# Nanobody replacements against a Microcystis PIN domain-containing protein

The target is a PIN domain-containing protein from Microcystis.

Target sequence: MNREPIVIDTNVFISFALSSTTTPALAVEYAINNFIILQSPATIGELVTKLLLPKFERYITLEQRRQLLVRILEISLLIRPTDHTEICRDRDDNKFLNLATSGEARYLITGDNDLLILQRYGKTEIVTPREFLKIVRR

Starting nanobody, numbered sequentially along the chain: QVQLQESGGGLVQAGGSLRLSCAVSGIIFFFTPLYWYRQAPGKQRELVAIINRYNTPDYADSAKGRFTISRDNTKNTVYLQMDNLKPEDTAVYYCNALKFGEQYWGQGTQVTVSS

This is the structural model for those sequences.
């Protein structure tokens, strides 16, 4: 089976880290098993920064969060967006849209209304975890 | 094609111990919580223990203090250490994983505790 690329918003990954049974967690689990998860240096940096915030210590220890990060990265395909001399992406630059375009992602899973209002960006469908699961489970 | 294979069951005297193993494939093991259930003759299948992806266990009341669930992420295996066994622990023990909201089961392994 030809696995398509997918991008997952950082906050959706955080929701997955905090629970195994919520809609965001199920969407991430489906994506991990059926899609090629894309990451860029920018999205990795944001995930590391947010997941290692001290406020999560009462739910999952720092070591558990580090282990989760390592395993997410192990299953991810690293994309380095093309570095052109043009000014692309600096004004409307959203690290997830840039990654999705560069990696030709089929979906971008997010709960961010600023991204969702676009509905589609190039070839990429922008969907909530619930919408994603509805599409792939028909 | 999630596959779960239990082993380690058998006949043991009351007060004895057994260690059950369950080998798992077809899932990304590290990310998946794992469960042990049991079913005694004529009874419904009941939860015994849970272990989440962070290696944090939770136990049914009947298992607390006597049973220990653990997982080895390098071997894709979940274990159930059962100590101080009683005749009422006699059952078929099942390993279980939840994937996409669906339960996947092994064939089970028989545990028989004689008085």
């Amino acid at each position: 089976m030809n696995r398509e690329p997918i991008v997952i918003d950082t906050n959706v990954f955080i929701s997955f880290a905090l629970s195994s049974t919520t809609t965001p967690a199920l969407a991430v689990e489906y994506a991990i098993n059926n899609f090629i998860i894309l990451q860029s240096p920018a999205t990795i940096g944001e995930l590391v920064t947010k997941l290692l915030l001290p406020k999560f210590e009462r739910y999952i220890t720092l070591e558990q969060r580090r282990q989760l990060l390592v395993r997410i990265l192990e299953i991810s395909l690293l994309i380095r967006p093309t570095d052109h001399t043009e000014i692309c992406r600096d004004r409307d630059d959203n690290k997830f849209l840039n990654l999705a375009t560069s990696g030709e992602a089929r979906y971008l899973i997010t709960g961010d209304n600023d991204l969702l209002i676009l509905q589609r960006y190039g070839k990429t469908e922008i969907v909530t975890p619930r919408e994603f699961l509805k599409i792939v489970r028909r | 094609q999630v596959q779960l294979q239990e082993s380690g069951g058998g006949l043991v005297q009351a007060g004895g111990s057994l260690r059950l193993s369950c080998a798992v494939s077809g899932i990304i093991f590290f990310f998946t919580p794992l469960y042990w259930y049991r079913q005694a003759p004529g009874k419904q299948r009941e939860l015994v223990a849970i272990i989440n992806r962070y290696n944090t266990p939770d136990y049914a009341d009947s298992a607390k203090g006597r049973f220990t669930i653990s997982r080895d992420n390098t071997k894709n295996t979940v274990y159930l250490q059962m100590d101080n066994l009683k005749p009422e622990d006699t059952a078929v023990y099942y390993c279980n994983a939840l994937k996409f909201g669906e339960q996947y089961w092994g064939q089970g392994t028989q545990v028989t505790v004689s008085s």

All structures and outcomes here come from computational prediction, and none has been measured in an experiment.

## The CDR loops at the target's helices

The first step is Tyr54His + Asn55Gly, in the binder's CDR2. Tyr54 hydrogen-bonds to the backbone of target Ala17, rests against Ile60 and Gln64, and bonds to Gln64 through its own backbone, while Asn55 has no steady contact. The variant comes out ahead in the prediction and becomes the parent. His54 keeps these interactions and adds target Leu68, Gly55 grazes Gln64, and binder Arg53 gains a hydrogen bond to the Ser19 backbone and contact with Ser20. The smaller residues may let the loop settle more closely, though neither can be credited alone.

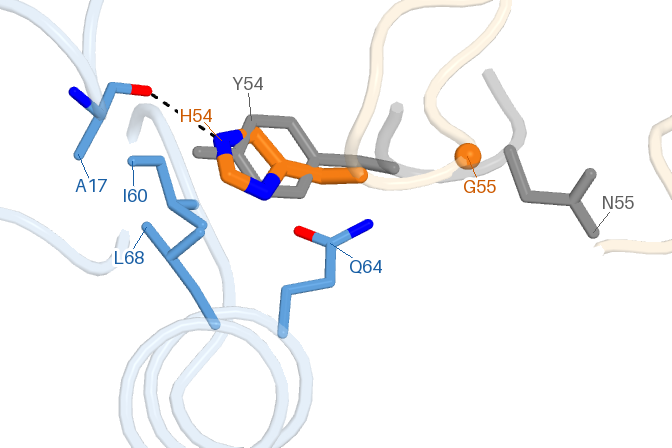
Tyr54His + Asn55Gly near target Ala17, Ile60, Gln64 and Leu68, with old side chains gray, new ones orange and target residues blue. The close-ups each come from a single predicted structure, whose polar contacts are dashed; the discussion ignores those that don't recur across predictions.

Phe30Leu changes a CDR1 ring that lies against target Gln67, Leu68 and Arg71. Predicted affinity decreases, so the parent stays. Leu30 only brushes Arg71 and Glu74, and binder Pro33 loses target Ser20, although Arg53 gains a backbone hydrogen bond to Arg71. Leucine probably covers this helical surface less well than a broad ring.

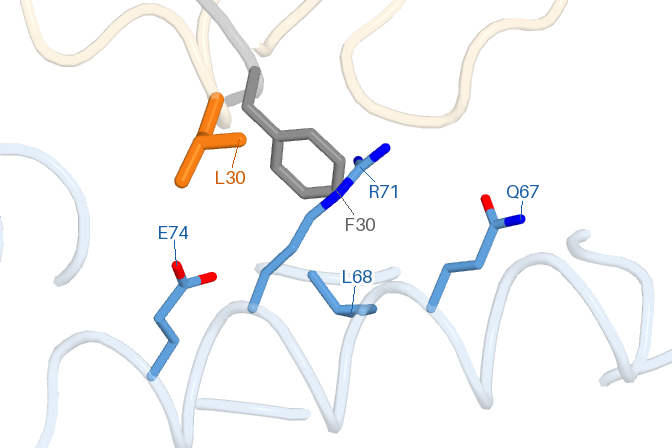
Phe30Leu beside target Gln67, Leu68, Arg71 and Glu74.

The next step, Pro33Val + Leu98Phe, alters a CDR1 proline resting on target Ser20 and a CDR3 leucine that scarcely reaches target Glu29. The pair is predicted to weaken binding greatly and is dropped. The variant has no reliable placement on the target. Losing proline's rigidity or adding bulk in CDR3 could each be responsible.

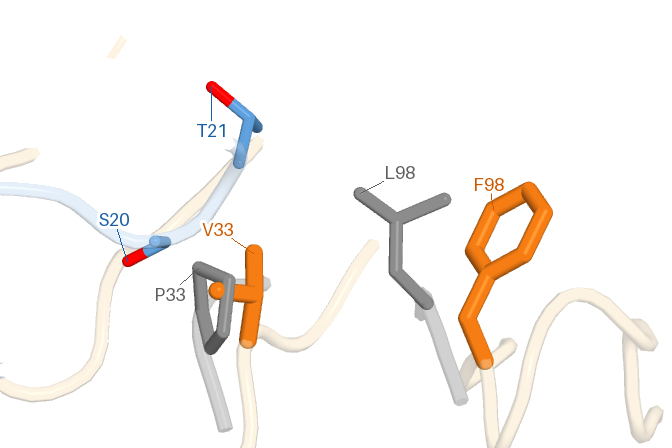
Pro33Val + Leu98Phe with target Ser20 and Thr21.

## CDR2 and its neighbours around target Phe16 and Leu68

Arg53Val replaces a binder side chain that hydrogen-bonds to the backbones of target Phe16 and Ser19, bonds to Ser20, and lies against Phe16 and Ser20. The variant falls far behind the parent in the prediction. No dependable binding geometry emerges, plausibly because short, branched valine offers neither arginine's reach nor its hydrogen-bond donors.

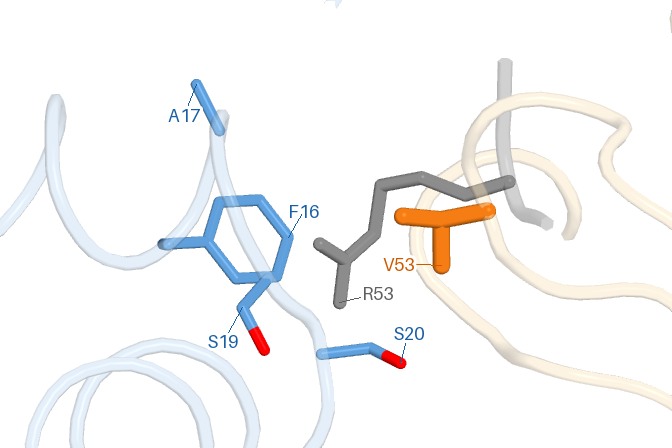
Arg53Val with target Phe16, Ala17, Ser19 and Ser20.

Gly55Ser adds a small side chain where the binder only just meets target Gln64. Predicted affinity decreases sharply, and glycine stays. The complex is no longer modelled with confidence, which so faint a contact does not explain. The loop may favor a backbone shape accessible to glycine and, to a degree, the original asparagine.

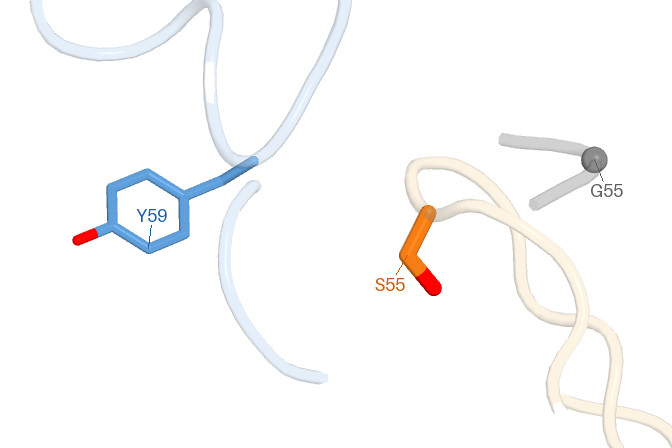
Gly55Ser laid onto the parent's pose, near target Tyr59.

Arg53Leu + His54Trp + Lys99Arg follows. Binder Arg53 holds target Phe16, Ser19 and Ser20; His54 bonds to Ala17 and Gln64 and lies on Ile60 and Leu68; and Lys99 in CDR3 grazes Glu29. The combination is predicted to impair binding severely and is discarded. Its position on the target is uncertain. Leucine cannot supply arginine's side-chain hydrogen bonds and tryptophan may crowd the site, but the effects cannot be separated.

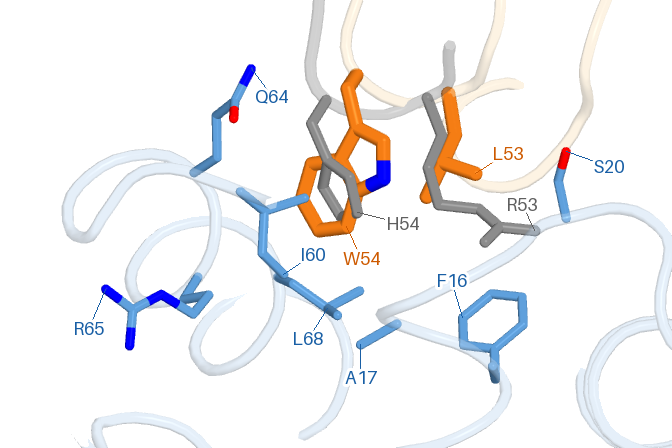
Arg53Leu + His54Trp among target Phe16, Ala17, Ser20, Ile60, Gln64, Arg65 and Leu68.

Gly55Ser + Leu98Trp + Lys99Gly involves three marginal contacts, binder Gly55 with target Gln64 and the two CDR3 residues with target Glu29. This variant comes out far behind in the prediction, leaving the parent unchanged. It too lacks a trustworthy pose. Since Gly55Ser does that by itself, the step says little about positions 98 and 99.

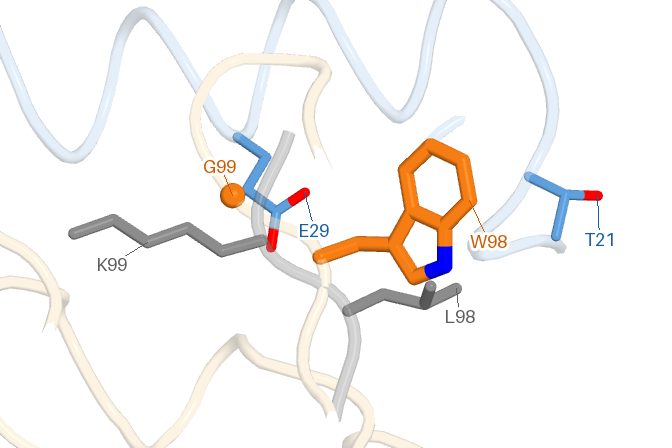
Leu98Trp + Lys99Gly with target Thr21 and Glu29.

Phe30Asp puts a carboxylate in place of the binder ring lying on target Gln67, Leu68 and Arg71. Predicted affinity drops steeply, and Phe30 is retained. No convincing complex forms. Aspartate might seem a partner for Arg71, but this result and the leucine variant together suggest that broad nonpolar coverage matters more here.

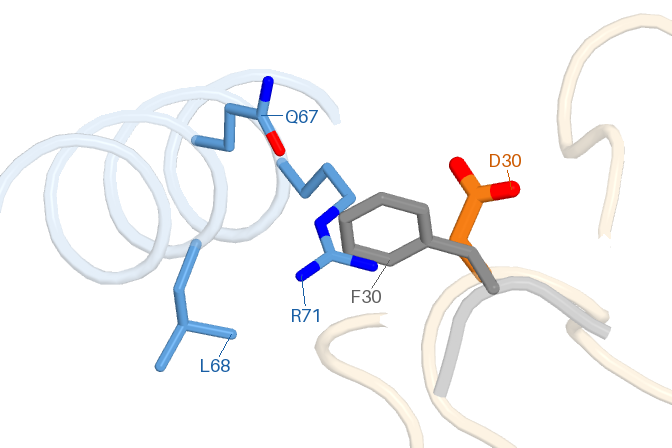
Phe30Asp beside target Gln67, Leu68 and Arg71.

Arg53His returns to the binder residue that bonds to target Phe16, Ser19 and Ser20. The replacement is predicted to weaken binding greatly and is not kept. Again the nanobody cannot be placed reliably. Histidine can donate a hydrogen bond, but it is probably too short to span the same target residues.

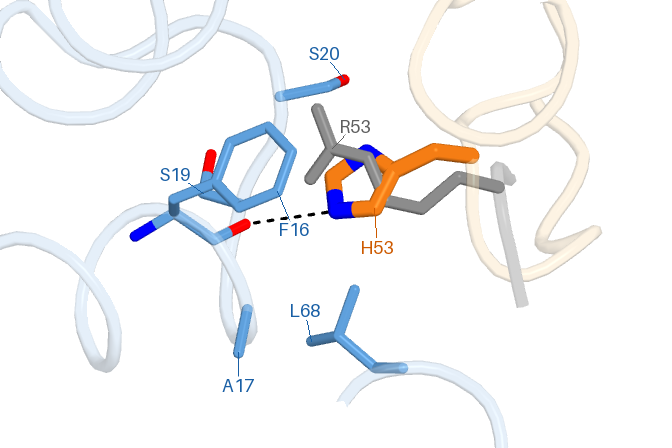
Arg53His with target Phe16, Ala17, Ser19, Ser20 and Leu68.

## CDR3 at target Glu29 to Asn34, and the CDR1 aromatics

Phe100Asp changes a CDR3 residue that lies against target Glu29, Tyr30, Asn33 and Arg137, with backbone hydrogen bonds to Glu29 and Arg137. Predicted affinity increases, and the variant becomes the parent. Asp100 keeps the Glu29 backbone bond and the contacts with Tyr30 and Asn33, and adds hydrogen bonds to Asn33 and Asn34. Bonding to these amides appears to outweigh the nearby like charge of Glu29, the loss of Arg137, and binder Ile28 easing away from Asn33.

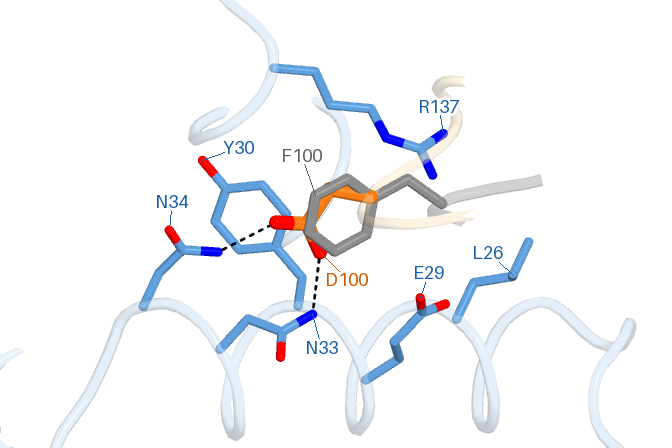
Phe100Asp among target Leu26, Glu29, Tyr30, Asn33, Asn34 and Arg137.

Asp100Asn removes the charge from the binder residue now bonded to target Glu29, Asn33 and Asn34. The variant comes out behind in the prediction, so aspartate stays. Asn100 retains only the Tyr30 contact and the Asn34 hydrogen bond. A carboxylate, with two accepting oxygens, may serve both target asparagines better than an amide, even at the cost of some repulsion.

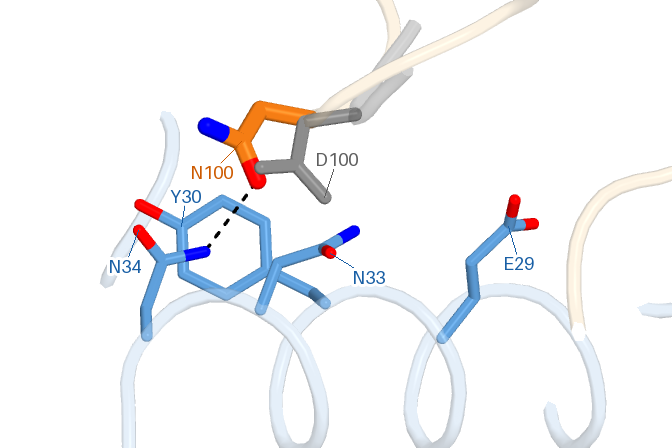
Asp100Asn with target Glu29, Tyr30, Asn33 and Asn34.

Phe30Asp + Phe31Tyr alters both the binder ring on target Gln67, Leu68 and Arg71 and its neighbour, which nestles among Phe16, Ile32, Leu68, Arg71, Ile72 and Ile75. The pair is predicted to impair binding severely and is set aside. The modelled placement is unreliable. A hydroxyl could be unwelcome in that largely hydrophobic pocket, but Phe30Asp alone had the same effect earlier, so tyrosine cannot be judged.

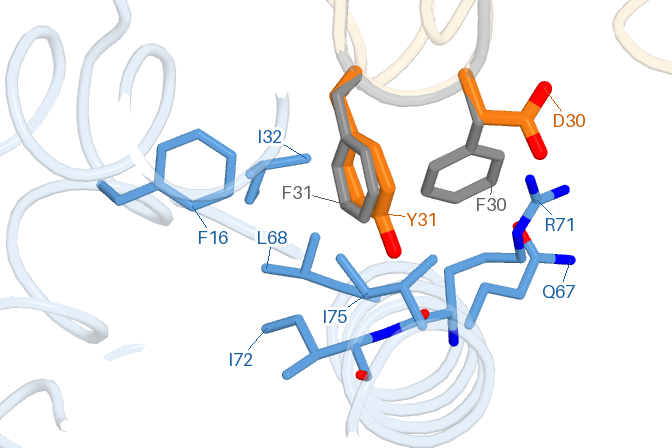
Phe30Asp + Phe31Tyr laid onto the parent's pose, with target Phe16, Ile32, Gln67, Leu68, Arg71, Ile72 and Ile75.

Leu98Lys introduces a positive charge at a CDR3 position in only glancing contact with target Glu29. It is predicted to strengthen binding and is carried forward. Lys98 makes the same faint contact, so the contacts do not explain the gain. Longer-range attraction to Glu29 is one possibility.

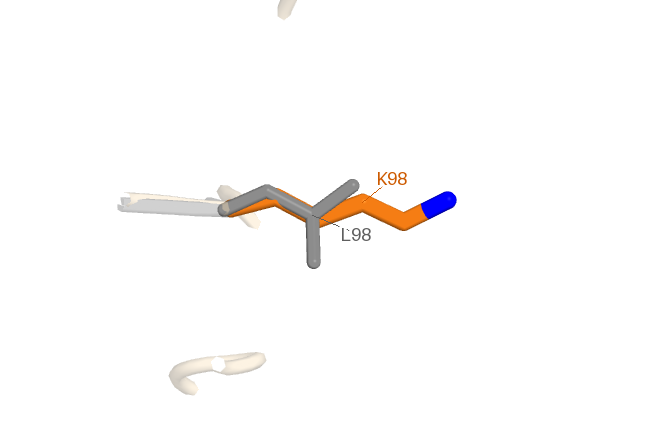
Leu98Lys, with no target residue close enough to be drawn.

## CDR2 and the CDR1 edge near target Asn33

In Ile28Lys + Arg53Met + His54Phe, the outgoing CDR1 isoleucine skims target Ile32, Asn33 and Arg71. Binder Arg53 bonds to the Phe16 and Ser19 backbones, and His54 bonds to Ala17 and Gln64 while resting on Ile60. Predicted affinity decreases, and the parent stands. Lys28 meets Ile32 but sits near the like charge of target Arg3, Met53 lies on Phe16 and Leu68, and Phe54 lies on Ile60, Gln64 and Leu68. Binder Pro33 loses Ser20. The hydrogen bonds from positions 53 and 54 are gone, a likely cost, although long, flexible methionine is compatible with a defined pose.

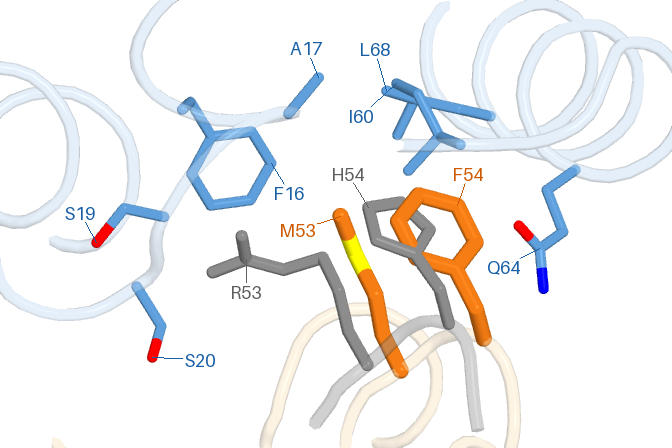
Arg53Met + His54Phe among target Phe16, Ala17, Ser19, Ser20, Ile60, Gln64 and Leu68.

His54Phe is then made alone, at the binder position that bonds to target Ala17 and Gln64 and rests on Ile60. The variant comes out far behind in the prediction and is dropped. Phe54 still lies against Ile60 and Gln64 but forms neither hydrogen bond. Binder Arg53 loses its bond to Ser19, while Ile28 gains contact with Ile32. Tyrosine and histidine can both donate to the Ala17 backbone, so the missing donor is a likely cause. The contacts leave unclear why the preceding combination suffers less.

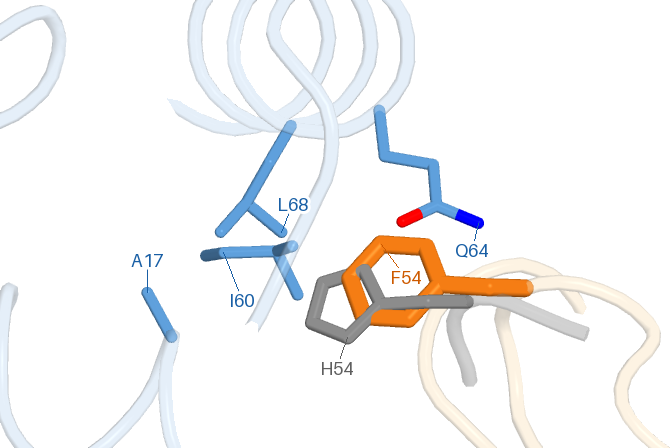
His54Phe with target Ala17, Ile60, Gln64 and Leu68.

Ile28Asn + Thr56Asn + Gln103Asn changes one residue in each CDR. Binder Ile28 lightly touches target Ile32, Asn33 and Arg71, whereas Thr56 and Gln103 have no lasting contact. The combination is predicted to improve binding and is kept. Asn28 hydrogen-bonds to target Asn33, Asn56 bonds to Gln64 and the Tyr59 backbone, and Asn103 makes no steady contact. The new polar bonds probably account for the gain, though no replacement is isolated.

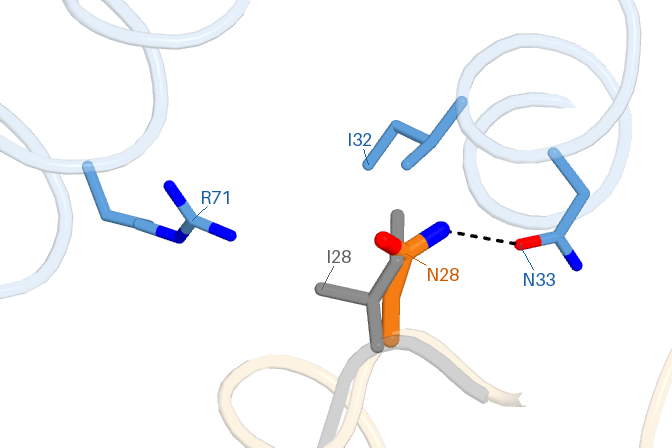
Ile28Asn beside target Ile32, Asn33 and Arg71.

## The interface as a whole

The best design carries Ile28Asn + Tyr54His + Asn55Gly + Thr56Asn + Leu98Lys + Phe100Asp + Gln103Asn. It comes out far ahead of the starting nanobody in the prediction, with a confidently modelled interface.

Final sequence: QVQLQESGGGLVQAGGSLRLSCAVSGINFFFTPLYWYRQAPGKQRELVAIINRHGNPDYADSAKGRFTISRDNTKNTVYLQMDNLKPEDTAVYYCNAKKDGENYWGQGTQVTVSS

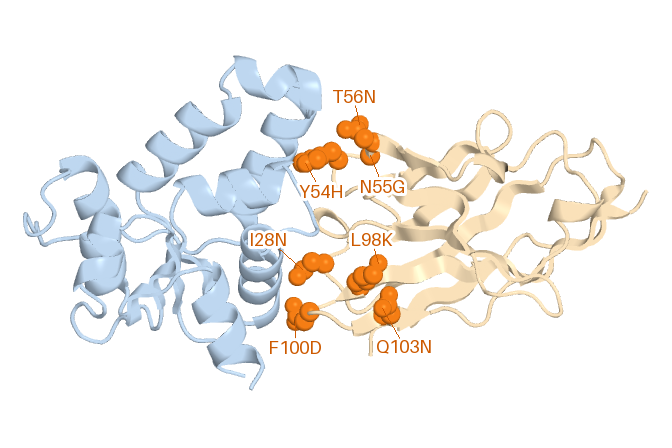
The final complex, with the target pale blue, the binder pale orange and side chains that differ from the start as orange spheres.

The predictions favor an aromatic centre flanked by hydrogen bonds. Binder Phe30 covers target Gln67, Leu68 and Arg71, where leucine and especially aspartate fare worse. Phe31 fills the neighbouring hydrophobic pocket and Pro33 rests on Ser20, though neither is varied alone.

In CDR2, the favored residues are a long donor, arginine, at 53 for target Phe16, Ser19 and Ser20, a donor-bearing ring such as histidine at 54 for the Ala17 backbone, and glycine at 55. Valine or histidine at 53, phenylalanine at 54 and serine at 55 each bring a large predicted loss.

At the edges, the predictions prefer aspartate to phenylalanine or asparagine at binder position 100, facing target Asn33 and Asn34, and lysine to leucine at 98. Asparagines at 28 and 56 are favored as part of a combination, reaching target Asn33, Tyr59 and Gln64. The changes to avoid, on these predictions, are those that shrink the central aromatic contact or strip CDR2 of its hydrogen bonds to the target backbone.